# Substitutions in a minibinder against a neurobeachin beta-propeller protein

The target is a neurobeachin beta-propeller domain-containing protein from Strongylidae.

Target sequence: MGDSLDHRLTVRWNNFVTTTDSRCLITCGYPDYSFRVIDTDSARVRQVIYGHGDVVTCIARSETSLFADCYVVTGSNDCTVALWHWNGQQGFVAGEYNVPGETPSPRAILTGHEAAISALAVSAEHGLVLSGCEGMFILFARGPFGTCTPHATVILRCL

Starting binder sequence: GGISKAEIAAIAVKEAMELFRELEKERKEKGGKDESEEEFIEKVIEKMKKSIEKIYADWKKNN

The two are predicted to dock like this:
């Protein structure tokens, strides 16, 4: 988990995930507000994904199976959580048409946090996302199984 | 130094998901015949909320 091919990430907390097949690293913390997909074999950046309005602080990913679509979930200093479709067969964050080379787009943007996102967990099997922020809120979001669109959000304020 | 607000949020999320995994395993061992997926998730969310509330209450005592 701790190793990154982009040493600029070592100045910040190492908030990144590897894919189950170990072919990609999905990384964050960049000052241009992007998160990025890096090919582990070539050390080349496959994608630079924009969409958040501030630094991406955390990433979570959960696969349901080798051949199922997967969620990548990002949290940001912009107080939002974004849900992205990960094409696990070809190794990219998907856009509208789920094809390589298109501009990635989020499937959902979860609002309700009033502070920077500091913690994420996801269960793709059950379509469940948990997120925590520095304002001591926990957000539960749930989508239908077999889709990438969550539609139920629960906020628990623990102040 | 104590545990920061960002750190306690991470602990709470981590422990809630660990509890979720335990309950999921228990359900699979029992077969889950009389409980729909929706009923299971609702029960688990309630238990996760209680776990989170306890973690924050304990943190506040030591703050």
């Amino acid at each position: 988990m701790g190793d990154s091919l982009d040493h600029r990430l070592t100045v910040r907390w190492n908030n990144f995930v590897t894919t189950t097949d170990s072919r990609c690293l999905i990384t964050c913390g960049y000052p241009d507000y992007s998160f990025r997909v890096i090919d582990t074999d070539s050390a080349r950046v496959r994608q630079v994904i924009y969409g958040h309005g501030d630094v991406v602080t955390c990433i979570a990913r959960s696969e349901t199976s080798l051949f199922a679509d997967c969620y990548v979930v990002t949290g940001s200093n912009d107080c939002t959580v974004a849900l992205w479709h990960w094409n696990g067969q070809q190794g990219f964050v998907a856009g509208e048409y789920n094809v390589p080379g298109e501009t990635p787009s989020p499937r959902a943007i979860l609002t309700g946090h009033e502070a920077a996102i500091s913690a994420l967990a996801v269960s793709a099997e059950h379509g469940l996302v948990l997120s925590g922020c520095e304002g001591m809120f926990i957000l539960f979001a749930r989508g239908p199984f077999g889709t990438c669109t969550p539609h139920a959000t629960v906020i628990l304020r623990c102040l | 130094g104590g545990i920061s607000k960002a750190e306690i949020a991470a602990i709470a999320v981590k422990e809630a998901m660990e509890l979720f995994r335990e309950l999921e395993k228990e359900r699979k061992e029992k077969g889950g015949k009389d409980e729909s997926e929706e009923e299971f998730i609702e029960k688990v969310i309630e238990k996760m909320k209680k776990s989170i509330e306890k973690i924050y209450a304990d943190w506040k005592k030591n703050n």

All structures and binding outcomes here are computed predictions, not measurements.

1. When V13I, I41H and Y56W are introduced into the starting design, which is the first baseline, predicted binding declines sharply. In the binder's first helix, V13 rests on target A119, L120 and A121. In its second, I41 meets target H126 and R142, and Y56 meets target M136 and C158. The variant cannot be placed reliably on the target, so the cause is unclear, and all three substitutions are dropped.

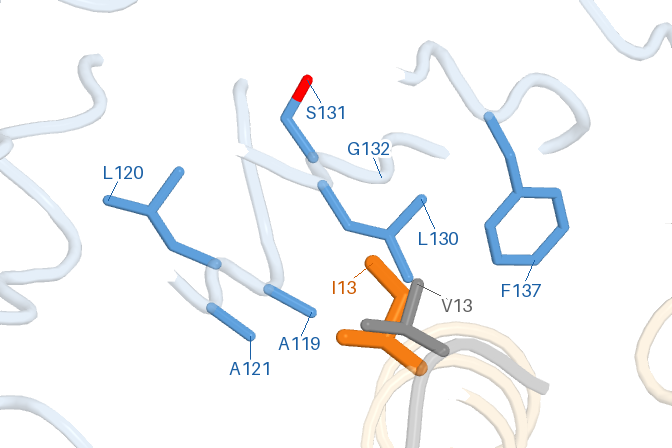
V13I near target A119, L120 and A121, with the old side chain gray, the new one orange and target residues blue. Each close-up shows one of several predicted models, with close polar atoms joined by dashes; the text follows the consensus of the predictions, so the two can differ.

2. All told, the E24R and E37Q variant is predicted to bind far more weakly. The two glutamates, one on each helix, both hydrogen-bond to target H126. That histidine may favor acidic partners, but the variant has no dependable bound structure to confirm this. The baseline stands.

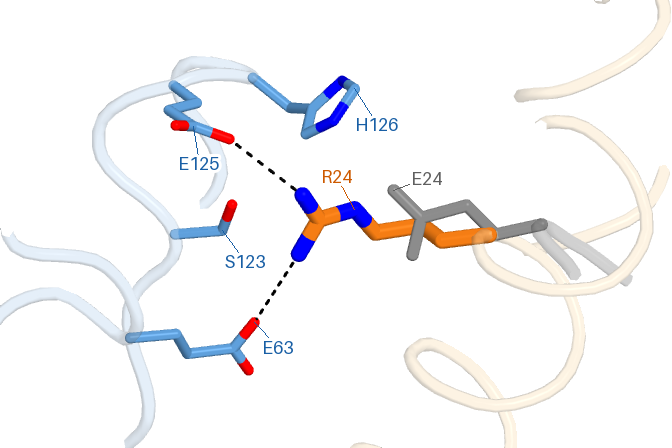
E24R beside target S123, E125 and H126.

3. Were the binder to take on F20Q, the expected result would be a large loss of binding. F20, in the first helix, lies against target S123, H126 and L128. No convincing complex emerges with glutamine, whose polar amide is probably a poor replacement for a nonpolar surface here. F20 stays.

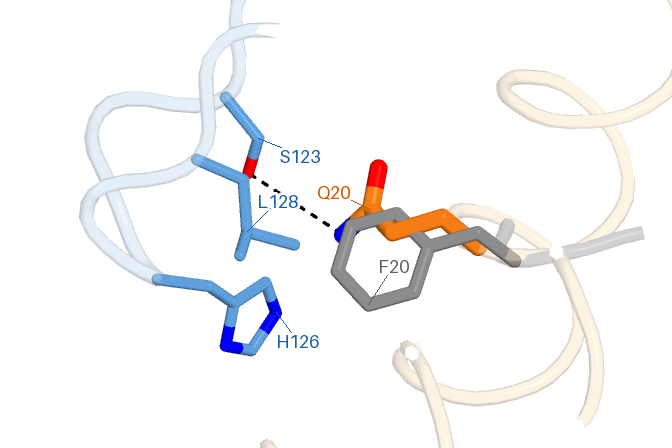
F20Q with target S123, H126 and L128.

4. When V13A and E37S enter the baseline, modelled binding falls steeply. Alanine offers less surface than valine to target A119, L120 and A121, and serine may be too short for the hydrogen bond to target H126. Either could matter, but the variant's position on the target is uncertain. Neither is kept.

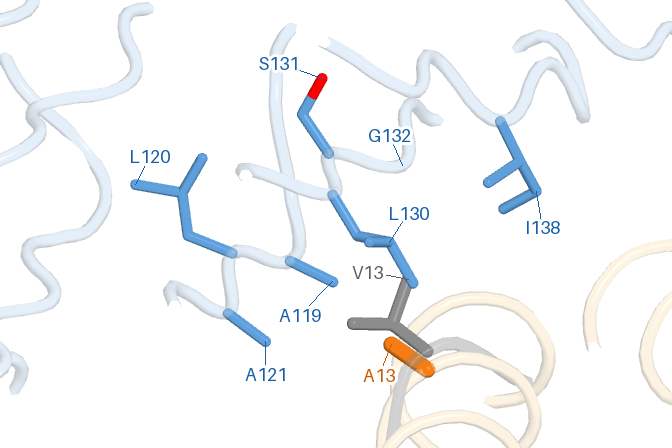
V13A, with the variant laid onto the baseline's pose, near target A119, L120 and A121.

5. The M17F variant is, on balance, predicted to bind more strongly. Methionine in the first helix touches target A121 and L130; phenylalanine keeps both and adds target V122 and S123. The broad, rigid ring appears to cover these strands more fully. The second helix also gains contacts, with binder I45, M48 and I52 reaching target V154, L139 and L130, respectively. This variant becomes the baseline.

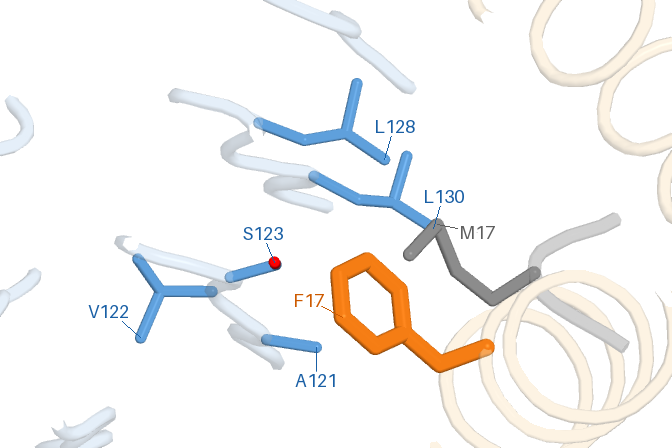
M17F among target A121, V122, S123 and L130.

6. Adopting E7R and K60R would leave predicted binding about the same. Binder E7 only grazes target R12, and R7 finds no lasting partner. Near the end of the second helix, K60 lies against target L159 and hydrogen-bonds to its backbone, whereas R60 bonds to the backbone of target C158. The exchange seems an even one, and the baseline is retained.

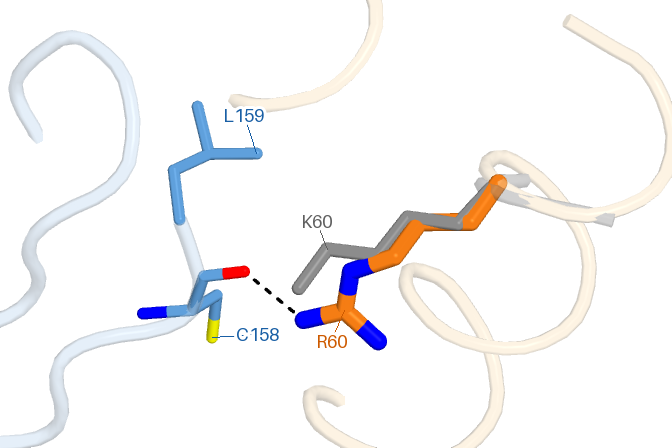
K60R beside target C158 and L159.

7. When E24D is introduced, computed binding holds steady. Aspartate is one methylene shorter, yet it preserves the hydrogen bond to target H126 and also settles against that residue. Its negative charge remains close to that of target E125. The two acids apparently do the same job, and the baseline keeps E24.

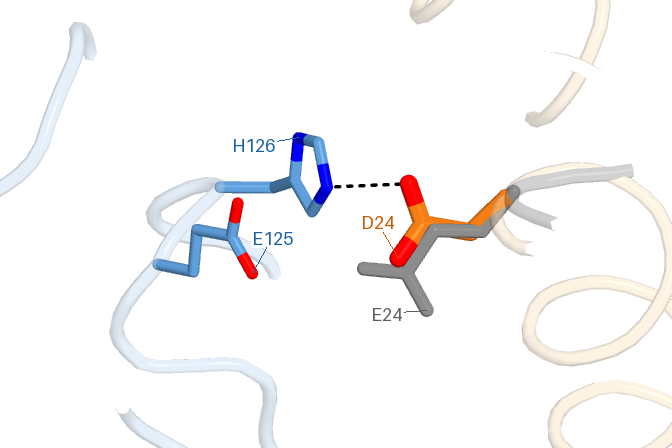
E24D next to target E125 and H126.

8. Overall, the K14R variant is predicted to bind about as well as the baseline. Neither lysine nor arginine makes a persistent target contact from this first-helix position, and the positive charge is conserved, which likely explains the indifference. The substitution is not carried forward.

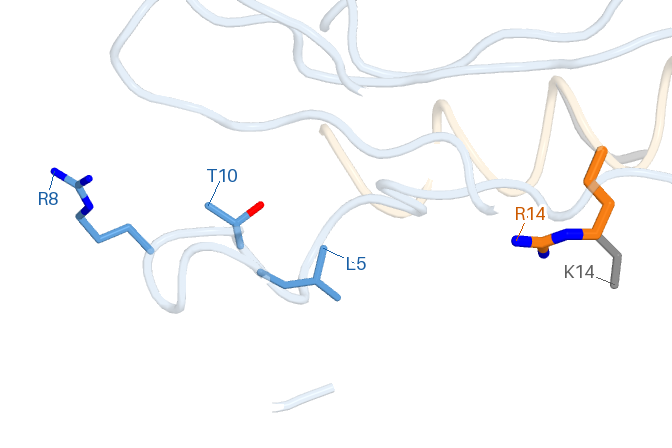
K14R with target L5, R8 and T10.

9. Were the binder to take on V13L, the result would be a predicted loss of binding. Leucine retains contact with target A119, L120 and L130 but trades target F137 for S131. Binder A9 and A12 also lose target F137, and binder I52 loses target L130. The longer side chain seems to disturb the seating of its neighbors, so V13 stays.

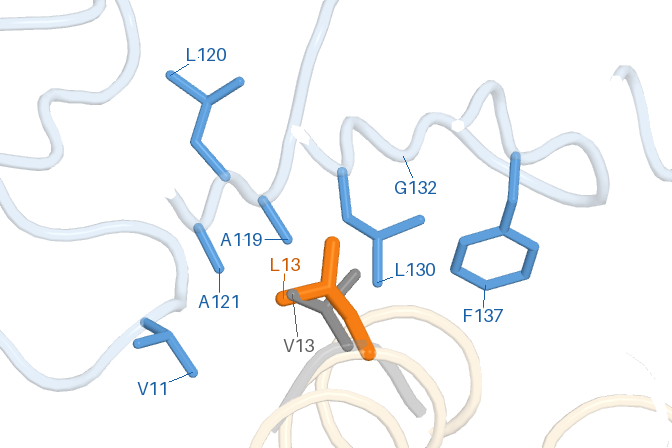
V13L among target A119, L120, L130 and F137.

10. With F17A and E18D in the baseline, predicted binding drops a long way. The ring of F17 spans target A121, V122, S123 and L130, while alanine scarcely reaches A121. Binder position 18 has no stable target contact with either acid, so removal of the ring is the likelier cause, though it is not tested alone. Both are discarded.

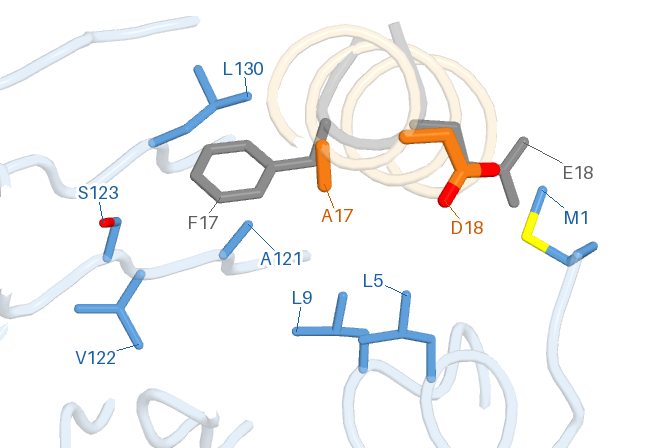
F17A and E18D with target A121, V122, S123 and L130.

11. All told, the E24S variant is expected to bind more weakly. Serine removes the like-charge pairing with target E125, but it also gives up the hydrogen bond to target H126, which it only brushes. The bond appears to be worth more than the repulsion costs. The baseline is unchanged.

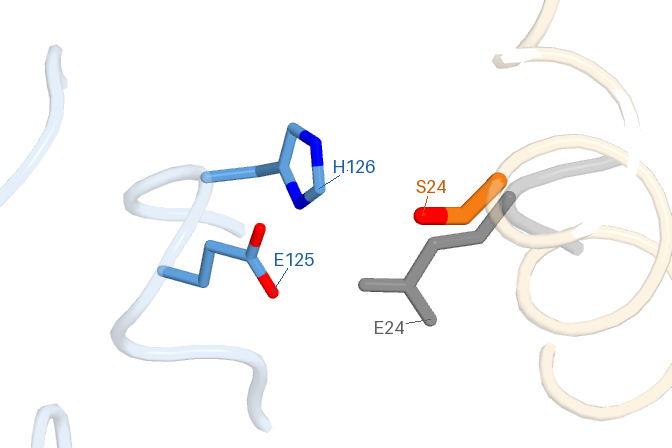
E24S beside target E125 and H126.

12. Taking on A10I, K14H and F17L would bring a large loss of modelled binding. I10 makes firmer contact with target A119, and H14, like the lysine, has no steady partner. L17 retains only target A121 from the patch that the ring covered. Binder A9 and A12 also part from target F137, and binder I52 from target L130. Reduced coverage at position 17 is a plausible cause, although the effects cannot be separated. None is kept.

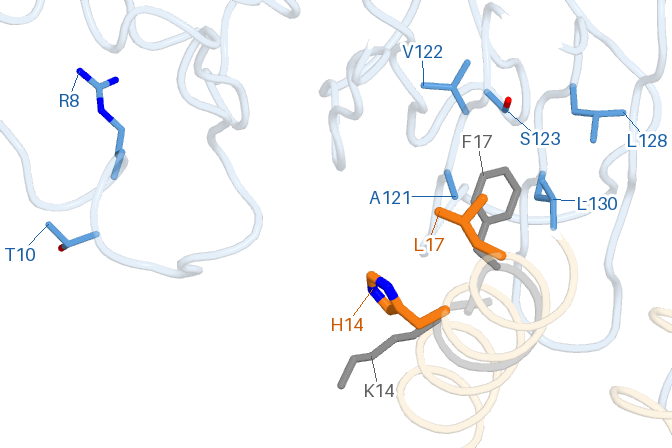
F17L and K14H with target A121, V122, S123 and L130.

13. When A10R and E53L are introduced into the baseline, predicted binding improves. Binder A10 only skims target R12 and A119, whereas arginine lies along target W13 and A119 and hydrogen-bonds to the backbone of target S118. In the second helix, L53 keeps the glutamate's contact with target L156 and adds C158, a nonpolar setting that should suit leucine. The binder also shifts: its K5 gains target M136, and its A6 gains target E134 and a backbone hydrogen bond to target S118. Meanwhile, binder A9 and A12 leave target F137, and binder V13 leaves target L130. Either substitution could be responsible, and both enter the baseline.

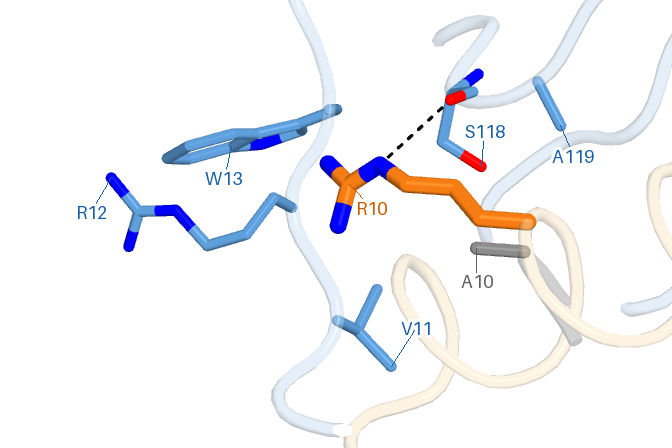
A10R near target R12, W13, S118 and A119.

14. Taken as a whole, the F17M, F20L and E37F variant is predicted to bind much more weakly. M17 holds target A121 and L130 but loses V122, S123 and L128. L20 keeps target H126 but loses S123, and F37 replaces a hydrogen bond to target H126 with packing. Binder A6, I45 and L53 also lose their links to target S118, F140 and C158, respectively, although I45 gains target L128. The earlier M17F result suggests that losing that ring contributes. The baseline stands.

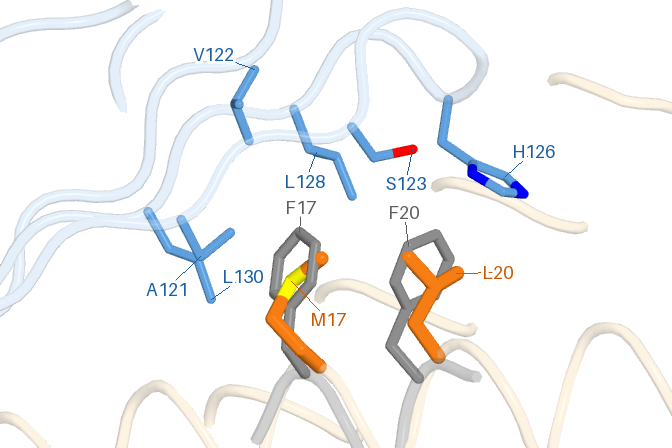
F17M and F20L with target A121, S123, H126 and L130.

15. Were the binder to acquire F17E, E24Q and K49V, a severe loss of binding would be expected. F17E puts a charge on the largely nonpolar patch around target A121 and L130, which is probably costly. E24Q neutralizes a partner of target H126, and K49V shortens a second-helix side chain lying on target F140 and L156. With no trustworthy bound structure, the new contacts are unknown. All three are dropped.

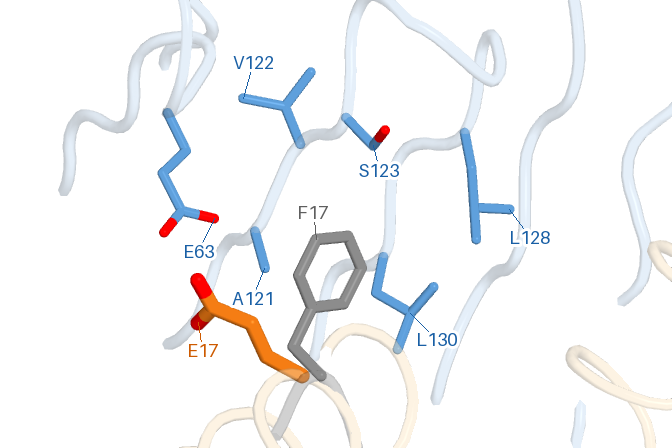
F17E, with the variant laid onto the baseline's pose, near target A121, L128 and L130.

16. When F20L, M48F and Y56N are made together, computed binding declines markedly. L20 has only glancing contact with target S123, H126 and L128. F48 keeps target L130 but exchanges F140 for L139, and the small, polar N56 keeps target C158 but loses M136. The binder shifts, regaining contacts with target F137 and L130, while its K5 and A6 release target M136, E134 and S118. The changes are too widespread to assign to one substitution, and none is retained.

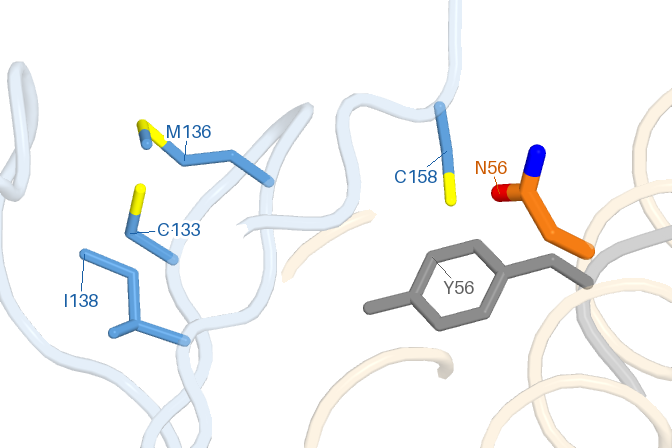
Y56N among target M136, I138 and C158.

17. All told, the F20L, E24D and I41M variant is predicted to bind more strongly. L20 stays on target H126 but loses S123, and D24 both hydrogen-bonds to and leans on target H126. M41 also keeps that histidine, while exchanging target R142 for L128. Target L130 gains contact with binder V13 and loses it with binder M48. Flexible methionine may complement the smaller leucine around the histidine. E24D alone was about neutral in an earlier baseline, but the other two are never isolated, so the gain belongs to the combination, which becomes the baseline.

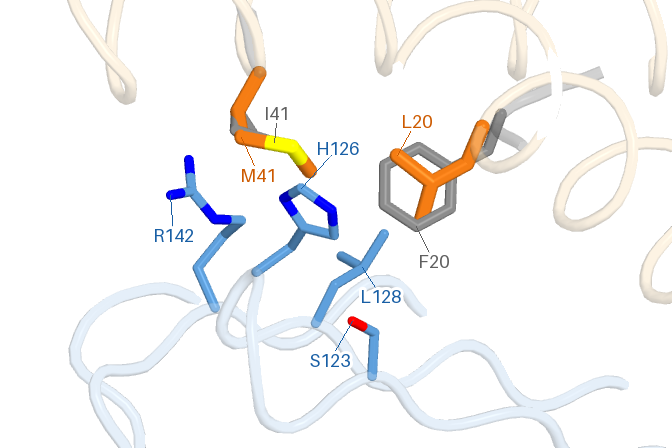
I41M and F20L with target S123, H126, L128 and R142.

18. Were the binder to take on E37F and E38D, predicted binding would be essentially unchanged. F37 rests against target H126 in place of the glutamate's hydrogen bond, D38 preserves the salt bridge to target R142, and binder M48 regains target L130. New packing may offset the lost bond. The baseline is kept.

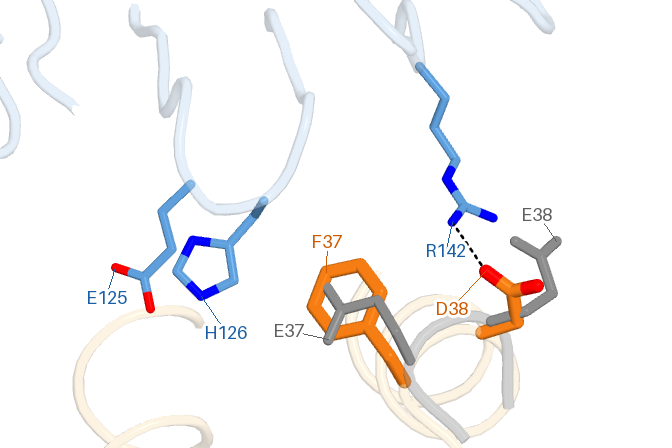
E37F and E38D near target E125, H126 and R142.

The best design overall is variant 17, which carries A10R, M17F, F20L, E24D, I41M and E53L. It is predicted to bind far better than the starting design, and its interface is modelled with confidence.

Final binder sequence: GGISKAEIARIAVKEAFELLRELDKERKEKGGKDESEEEFMEKVIEKMKKSILKIYADWKKNN

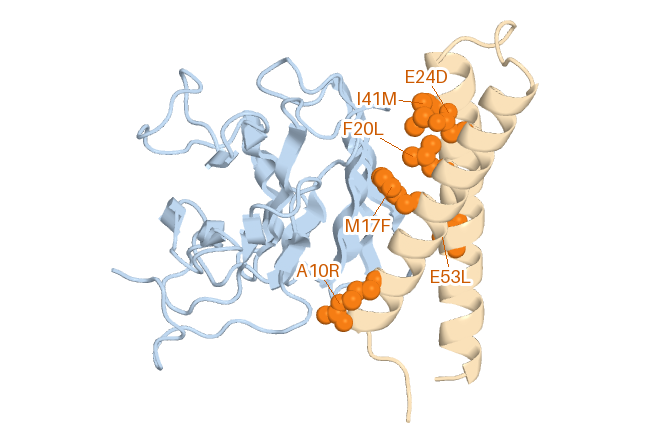
The final complex, with the target pale blue, the binder pale orange and side chains that differ from the start as orange spheres.

The predictions favor a binder that covers the target's strands with nonpolar side chains of well-matched size. The clearest preferences are phenylalanine at binder position 17, spanning target A121 to S123, L128 and L130, and compact valine at position 13, over target A119 to A121. In the second helix, I45, M48, K49, I52, L53, Y56 and W59 cover the surface formed by target M136, I138, F140, L156 and C158, though none is tested singly. Binder R10, which reaches the backbone of target S118, is favored together with L53.

Around target H126, the predictions favor a hydrogen-bonding acid at binder position 24 and nonpolar residues at 20 and 41, with leucine and methionine in the best combination found. Binder K28 and E38 add salt bridges to target E125 and R142. Positions 7, 14, 37, 38 and 60 tolerate at least some change. The single substitutions to avoid are leucine at 13, glutamine at 20 and serine at 24, and every combination that removes the ring at 17 is predicted to bind far more weakly.